Recognition of a streptococcal effector-binding domain protein by a minibinder

A lysine projects from a strand of the target, a Streptococcus protein containing an integron-associated effector-binding domain. It marks a site of mixed character, where basic and acidic side chains share the surface with aromatic rings and a proline-bearing loop. The binder is a 92-residue minibinder. All structures and outcomes described here are computed predictions, and none has been measured.

Target sequence: MDIRPKTLSIVQMVGYKEEGLVGVLTDEICWDVYALGQDFIEGMLDTVYSDGPVYFKSYPFSDLESVAIFTTFGNKITPTGEEVGPLLFEEKILIESDDFATFLSDNLSEYYEALASKYSGKPLDNLAVYHVLYHPSETSVVVDAYSSWEED

Starting design: MKYMQAVVNAARDLGIEVLEYDEEEHIAQVAKENADGSIDIYDITINGFDENGIRLSIKYPDGRVVQFQENIKDDPDAADDIERRAKVFLKV

Predicted structure:
Amino acid sequence: MDIRPKTLSIVQMVGYKEEGLVGVLTDEICWDVYALGQDFIEGMLDTVYSDGPVYFKSYPFSDLESVAIFTTFGNKITPTGEEVGPLLFEEKILIESDDFATFLSDNLSEYYEALASKYSGKPLDNLAVYHVLYHPSETSVVVDAYSSWEED
Amino acid sequence: MKYMQAVVNAARDLGIEVLEYDEEEHIAQVAKENADGSIDIYDITINGFDENGIRLSIKYPDGRVVQFQENIKDDPDAADDIERRAKVFLKV
Repeated sequence: MDIRPKTLSIVQMVGYKEEGLVGVLTDEICWDVYALGQDFIEGMLDTVYSDGPVYFKSYPFSDLESVAIFTTFGNKITPTGEEVGPLLFEEKILIESDDFATFLSDNLSEYYEALASKYSGKPLDNLAVYHVLYHPSETSVVVDAYSSWEED
Repeated sequence: MKYMQAVVNAARDLGIEVLEYDEEEHIAQVAKENADGSIDIYDITINGFDENGIRLSIKYPDGRVVQFQENIKDDPDAADDIERRAKVFLKV
């Protein structure tokens, strides 16, 4: 697996926090999240014209039981209290990652093992991973993964 | 920058035939011959040159479109990254 520095830049994102994904096998989570993200996009068609893939952010080395699932949108949105309540909006995310890789979702656990090995001896609880999910065929999910150290 | 050449290099490394490409128009068409002799056509374009970088689009033989973004503003190795990523996307 070729892991290298790369910057992730995302503009105009909308998403939500999905609970209860703890205990899903690491390699299978990408398929589950992709399906959830597509359902979210389809549910938002009246308000948001999504122009991006499915993204998710997790803390794979922590006890957190939730992930943020999101996409990008191409239309201008003025959030109202009724539409903003459960939703997450960010105008821009810029992540200067030291640990970027592109791989088939079947290799997600290999990516996490590589991070654990690279950072052996460090607490990893605050190491987030941004995942960009693509579905090029019925049998494949491709992942772009970007590590992010959060909370300084 | 030679972004379509990077896609073409990825295709050739995978043994995928390049039917045409144009670096200035940002298009490529590549063909994969299946074991049964049928031919799968992939159409690749680059668009969306803006503050977010570029969007590389791959249209797969079944009509699915996958787009991925490359931040070229702050990444002098963007063409090498496109080549590496295209090798994954063209394998599937």

The starting design meets the target mainly through its fifth strand and second helix. Binder Glu70, Asp75 and Asp81 form salt bridges with that lysine, target Lys6. Binder Val66, Phe68 and Phe89 gather around target Tyr134, while binder Tyr60, Arg64 and Val92 meet the target loop that includes Pro136. Each mutant is made from, and compared with, the best design so far, called the working design.

1. Arg84→Asn, in the binder's second helix, is expected to hurt. The arginine forms a salt bridge with target Asp2 and lies against target Arg4, despite their shared positive charge. Asparagine is short and neutral, so it cannot supply that ion pair, which may account for the loss. The mutant has no reliably predicted placement on the target, leaving its new contacts unknown.

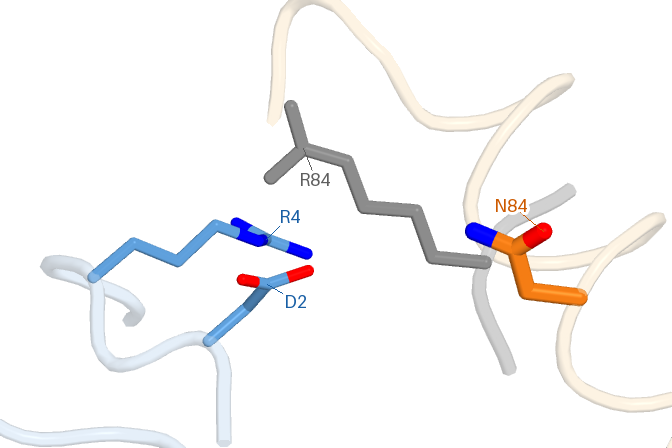
Arg84→Asn beside target Asp2 and Arg4, with the old side chain in gray, the new one in orange and the target's residues in blue. Only one of the repeated predictions is pictured each time, with dashes for its possible hydrogen bonds; some don't hold up in repeat predictions, and the text doesn't count them.

2. Arg85→Trp, at the next position in the helix, ranks far worse. Although close to the like charge of target Lys6, the arginine rests on target Phe100 and Thr102 and pairs with target Asp144. Tryptophan offers a broad ring but no charge, and the mutant settles into no dependable binding geometry. Loss of the salt bridge and the addition of rigid bulk are both plausible causes.

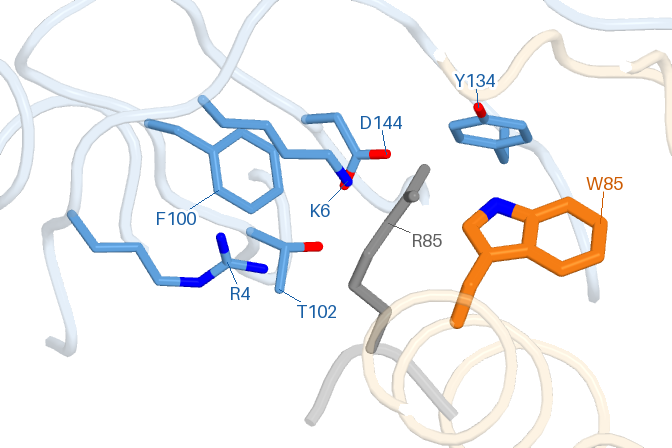
Arg85→Trp among target Arg4, Lys6, Phe100, Thr102, Tyr134 and Asp144.

3. Arg84→Val gives a predicted loss. Valine has neither the reach nor the charge that lets arginine pair with target Asp2, and its β-branched side chain is generally a poor fit for a helix. The modelled complex is too uncertain to show new contacts, but the missing salt bridge would explain both this result and that of asparagine. The starting design remains the working design.

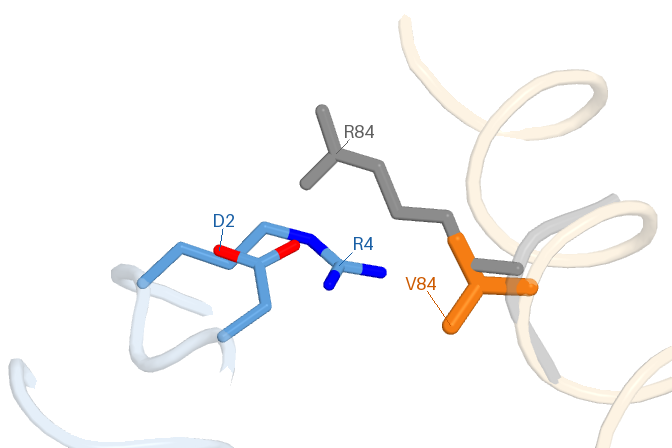
Arg84→Val with target Asp2 and Arg4.

4. Asp62→Ser, in a binder loop, brings a large predicted gain. The aspartate has no persistent contact with the target, and the serine only grazes target Pro136. Elsewhere, binder Asp81 comes to lie against target Lys6, and binder Arg64 ceases to rest on target Ser137. These small shifts hardly explain so large an effect. One possibility is that removing a negative charge eases the approach to the target loop that carries Glu138. Ser62 is carried forward.

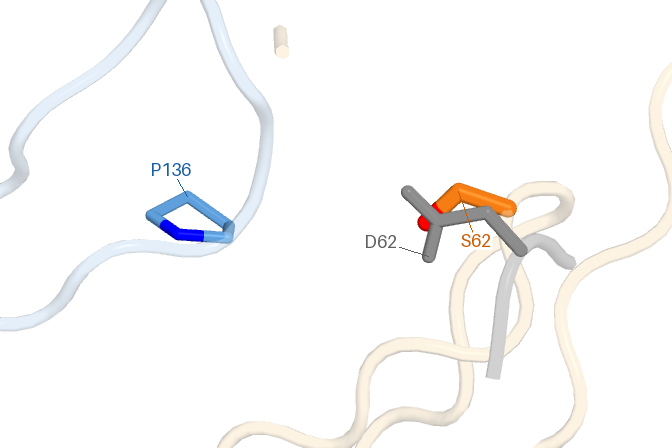
Asp62→Ser near target Pro136.

5. Val65→Ile, in the binder's fifth strand, leaves the ranking about the same. Neither residue makes a lasting contact with the target. Side chains alternate between the faces of a strand, so with binder Val66 facing the target, position 65 probably points away. The working design keeps valine.

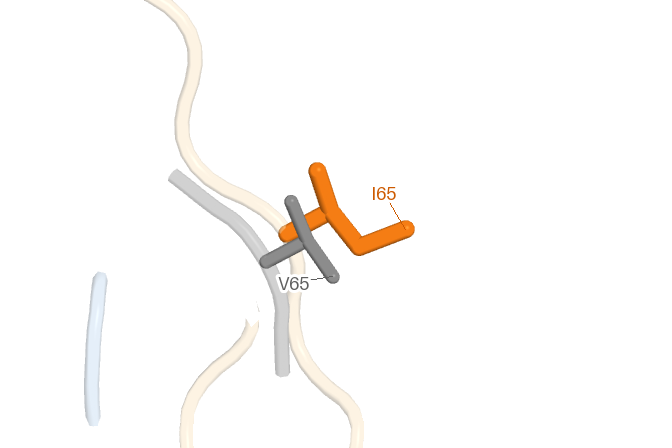
Val65→Ile, with no target residue close enough to be drawn.

6. Asp81→Trp, in the second helix, is expected to hurt greatly. The aspartate forms salt bridges with target Arg4 and Lys6 and also nestles against the lysine. With tryptophan, the binder cannot be placed with any certainty. A small carboxylate suits this basic patch, and a large neutral ring presumably forfeits the attraction and may also crowd the site.

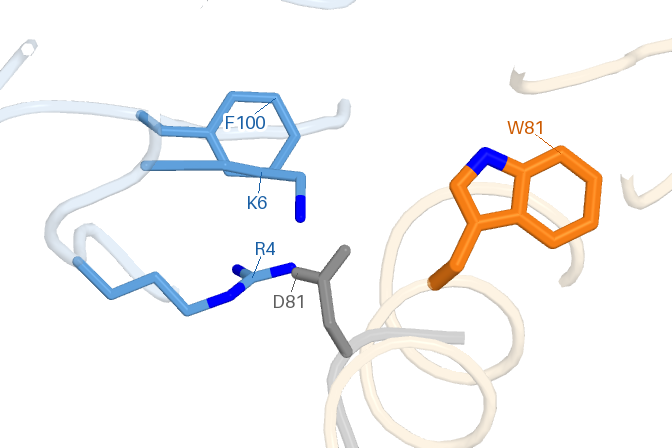
Asp81→Trp laid onto the earlier design's pose, with target Arg4, Lys6 and Phe100.

7. Arg85→Lys ranks worse than the working design. Lysine keeps the salt bridge to target Asp144 and the contact with target Thr102, but no longer lies against target Phe100. The close approach to the like charge of target Lys6 disappears, and binder Asn71 gains a hydrogen bond to the backbone of target Thr7, yet these changes do not compensate. Positive charge alone seems insufficient here, perhaps because arginine's greater reach and flat guanidinium group also let it cover the aromatic ring.

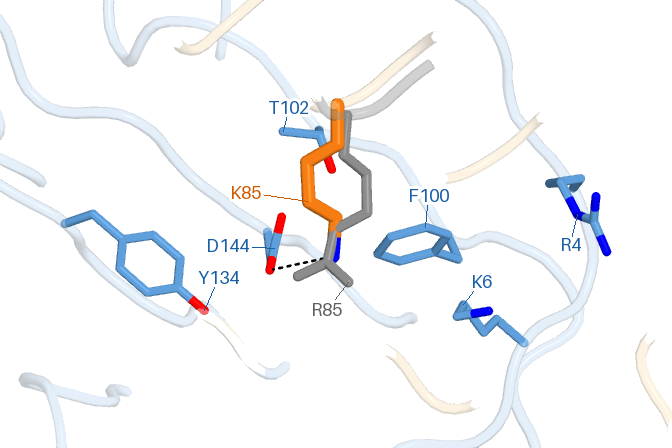
Arg85→Lys with target Arg4, Lys6, Phe100, Thr102, Tyr134 and Asp144.

8. Arg84→His is a predicted loss. Histidine still touches target Asp2 but forms no salt bridge with it, as expected of a mostly neutral side chain, and the contact with target Arg4 is gone. Target Lys6 also loses its salt bridge with binder Asp75 and its packing with binder Asp81. The substitution appears to disturb the charged network beyond its own position.

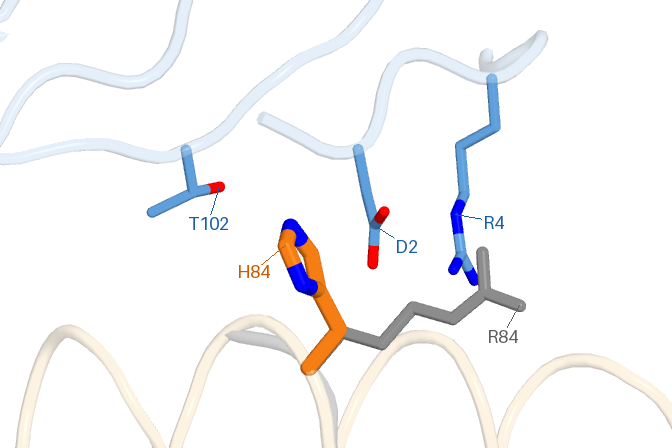
Arg84→His beside target Asp2, Arg4 and Thr102.

9. Arg84→Leu ranks far worse. Like histidine, leucine stays against target Asp2 while giving up the salt bridge and the contact with target Arg4. Leucine is a good helix former, so the losses at this position are more readily traced to the missing charge than to a weakened helix. The contacts do not explain why it fares worse than histidine.

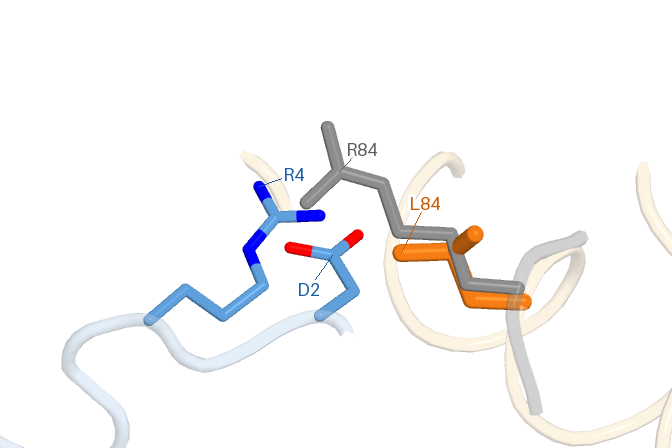
Arg84→Leu next to target Asp2 and Arg4.

10. Arg85→Phe produces a large predicted loss. A phenyl ring could in principle take over the arginine's contact with target Phe100, but it cannot form the salt bridge with target Asp144. No trustworthy arrangement of the complex emerges. As with tryptophan, a likely reason is that a rigid, uncharged ring deprives that aspartate of its partner.

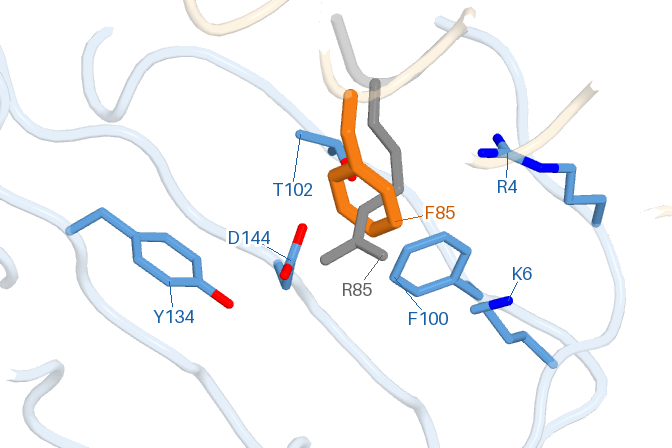
Arg85→Phe laid onto the earlier design's pose, with target Arg4, Lys6, Phe100, Thr102, Tyr134 and Asp144.

11. Gly53→Glu, in the binder's fourth strand, is expected to help. Neither residue is in sustained contact with the target, but binder Arg64 gains a hydrogen bond to target His135 and again rests on target Ser137. The benefit is probably indirect: glycine is unusually flexible, and replacing it may steady the sheet that presents the fifth strand. Glu53 joins Ser62 in the working design.

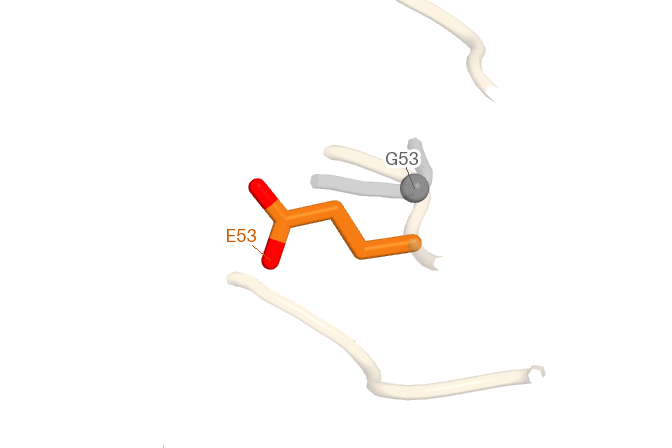
Gly53→Glu, with no target residue near enough to appear.

12. Arg85→Phe, now made in the design carrying Glu53, again ranks far worse. In this background the arginine donates a hydrogen bond to target Thr102, besides lying against target Phe100 and Thr102 and pairing with target Asp144. Phenylalanine can make neither polar interaction, and the mutant's position on the target is once more unresolved. The gain at position 53 does not appear to lessen the need for arginine.

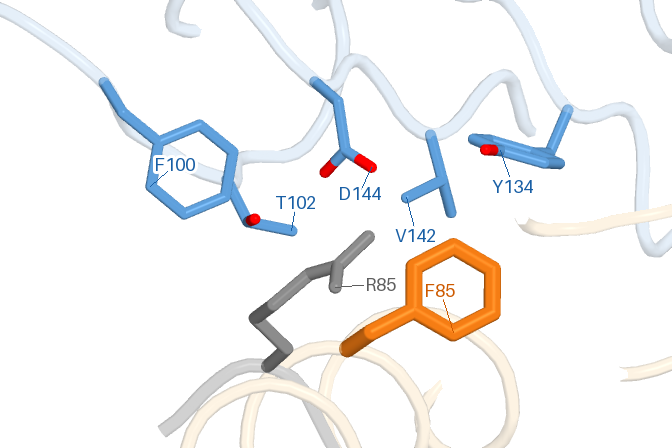
Arg85→Phe among target Phe100, Thr102, Tyr134, Val142 and Asp144.

13. Thr45→Ser, in the binder's third strand, is predicted to make little difference. The substitution removes a methyl group at a position that has no stable target contact before or after. Binder Arg64 loses its packing against target Ser137, which suggests that this contact matters little by itself. Thr45 is retained.

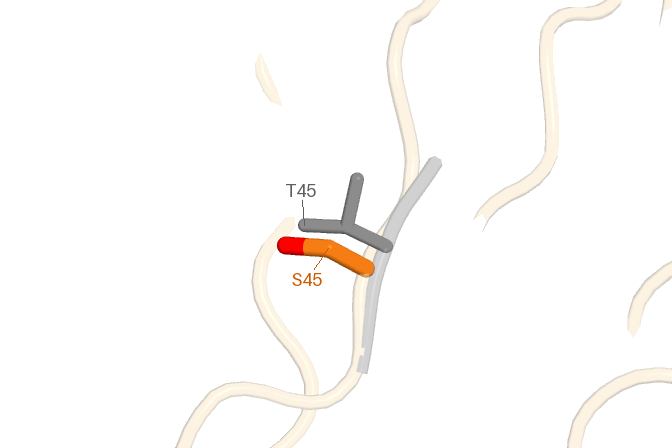
Thr45→Ser, with no target residue within drawing distance.

14. Arg55→Phe, in the fourth strand, yields a predicted gain. The arginine forms a salt bridge with target Asp51 in the starting design, but only brushes that residue in the working design. Phenylalanine makes no consistent target contact, so the contacts leave the gain unexplained. It does favor strand conformations and may stabilize the binder's own sheet. Phe55 is carried forward with Glu53 and Ser62.

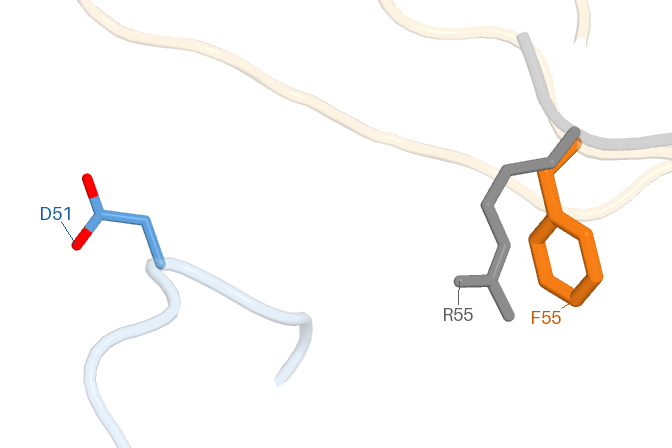
Arg55→Phe with target Asp51.

15. Phe68→Trp, in the fifth strand, is expected to hurt badly. Both rings lie against target Tyr134, and the differences appear around them. Binder Asn71 loses its backbone hydrogen bond to target Lys6 and its contact with target Thr7, binder Phe89 parts from target Thr102, and binder Arg85 comes close to the like charge of target Lys6. The larger ring seems to keep its own contact at the cost of pushing the strand and helix out of alignment with the target.

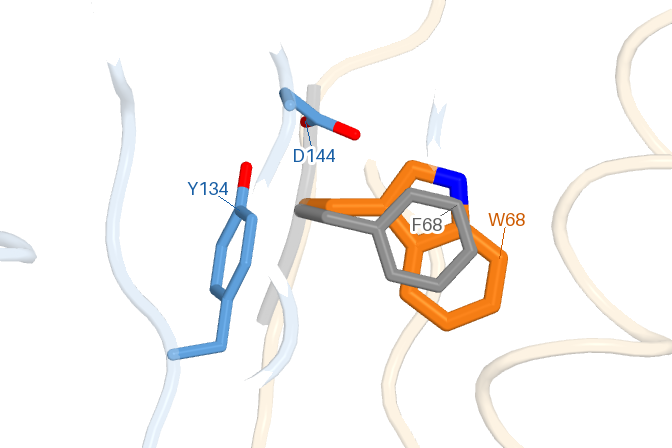
Phe68→Trp beside target Tyr134 and Asp144.

16. Ser62→Tyr ranks about level with the working design. The serine's glancing contact with target Pro136 disappears, and tyrosine establishes no firm contact in its place. Neutral residues of very different size thus serve about equally well, supporting the inference that the earlier gain here comes from removing aspartate. Ser62 stays.

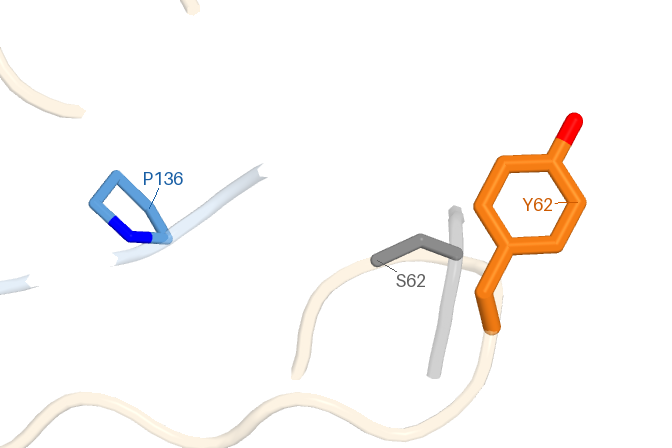
Ser62→Tyr with target Pro136.

17. Gln67→Met, in the fifth strand, brings no appreciable predicted change. Glutamine and methionine each merely skim target Tyr134. They are similar in length, and so marginal a contact apparently does not discriminate between an amide and a thioether. The substitution is not kept.

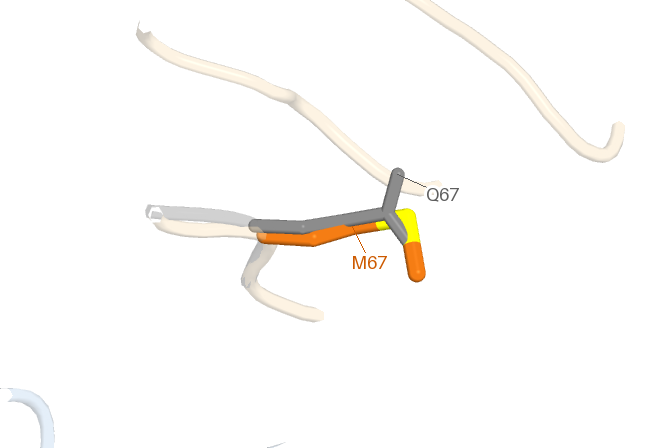
Gln67→Met, with no target residue close enough to be shown.

The best design overall is mutant 14, which combines Gly53→Glu, Arg55→Phe and Asp62→Ser. It ranks far better than the starting design, and its interface is predicted with confidence.

Final design: MKYMQAVVNAARDLGIEVLEYDEEEHIAQVAKENADGSIDIYDITINGFDENEIFLSIKYPSGRVVQFQENIKDDPDAADDIERRAKVFLKV

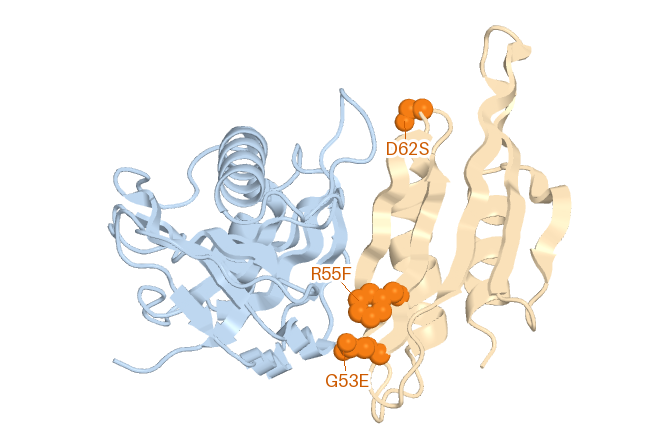
The whole final complex, with the target in pale blue, the binder in pale orange and the side chains that differ from the start as orange spheres.

The predictions favor a binder that matches this target's charges locally. Acidic side chains at binder positions 70, 75 and 81 pair with target Lys6, and Asp81 also reaches target Arg4. Arginine ranks above every alternative tried at binder position 84, where it pairs with target Asp2. The same holds at position 85, where it combines a salt bridge to target Asp144, a hydrogen bond to target Thr102 and contact with target Phe100.

Beside these charges, the modelled interface uses closely fitted, largely nonpolar side chains. Binder Val66, Phe68 and Phe89 surround target Tyr134, binder Val88 covers target Thr102 and Phe103, and binder Tyr60 and Val92 meet target Pro136. Binder Arg64, Gln69 and Asn71 add hydrogen bonds to the target's backbone. Of these positions only 68 is tested by substitution, so the roles of the others rest on the modelled structure.

The predictions disfavor neutral residues at binder position 84, aromatic rings or even lysine at 85, and tryptophan at 68 or 81. They favor keeping the central contacts intact while changing residues that have little or no contact with the target: a neutral side chain in place of aspartate at 62, glutamate in place of glycine at 53, and phenylalanine at 55.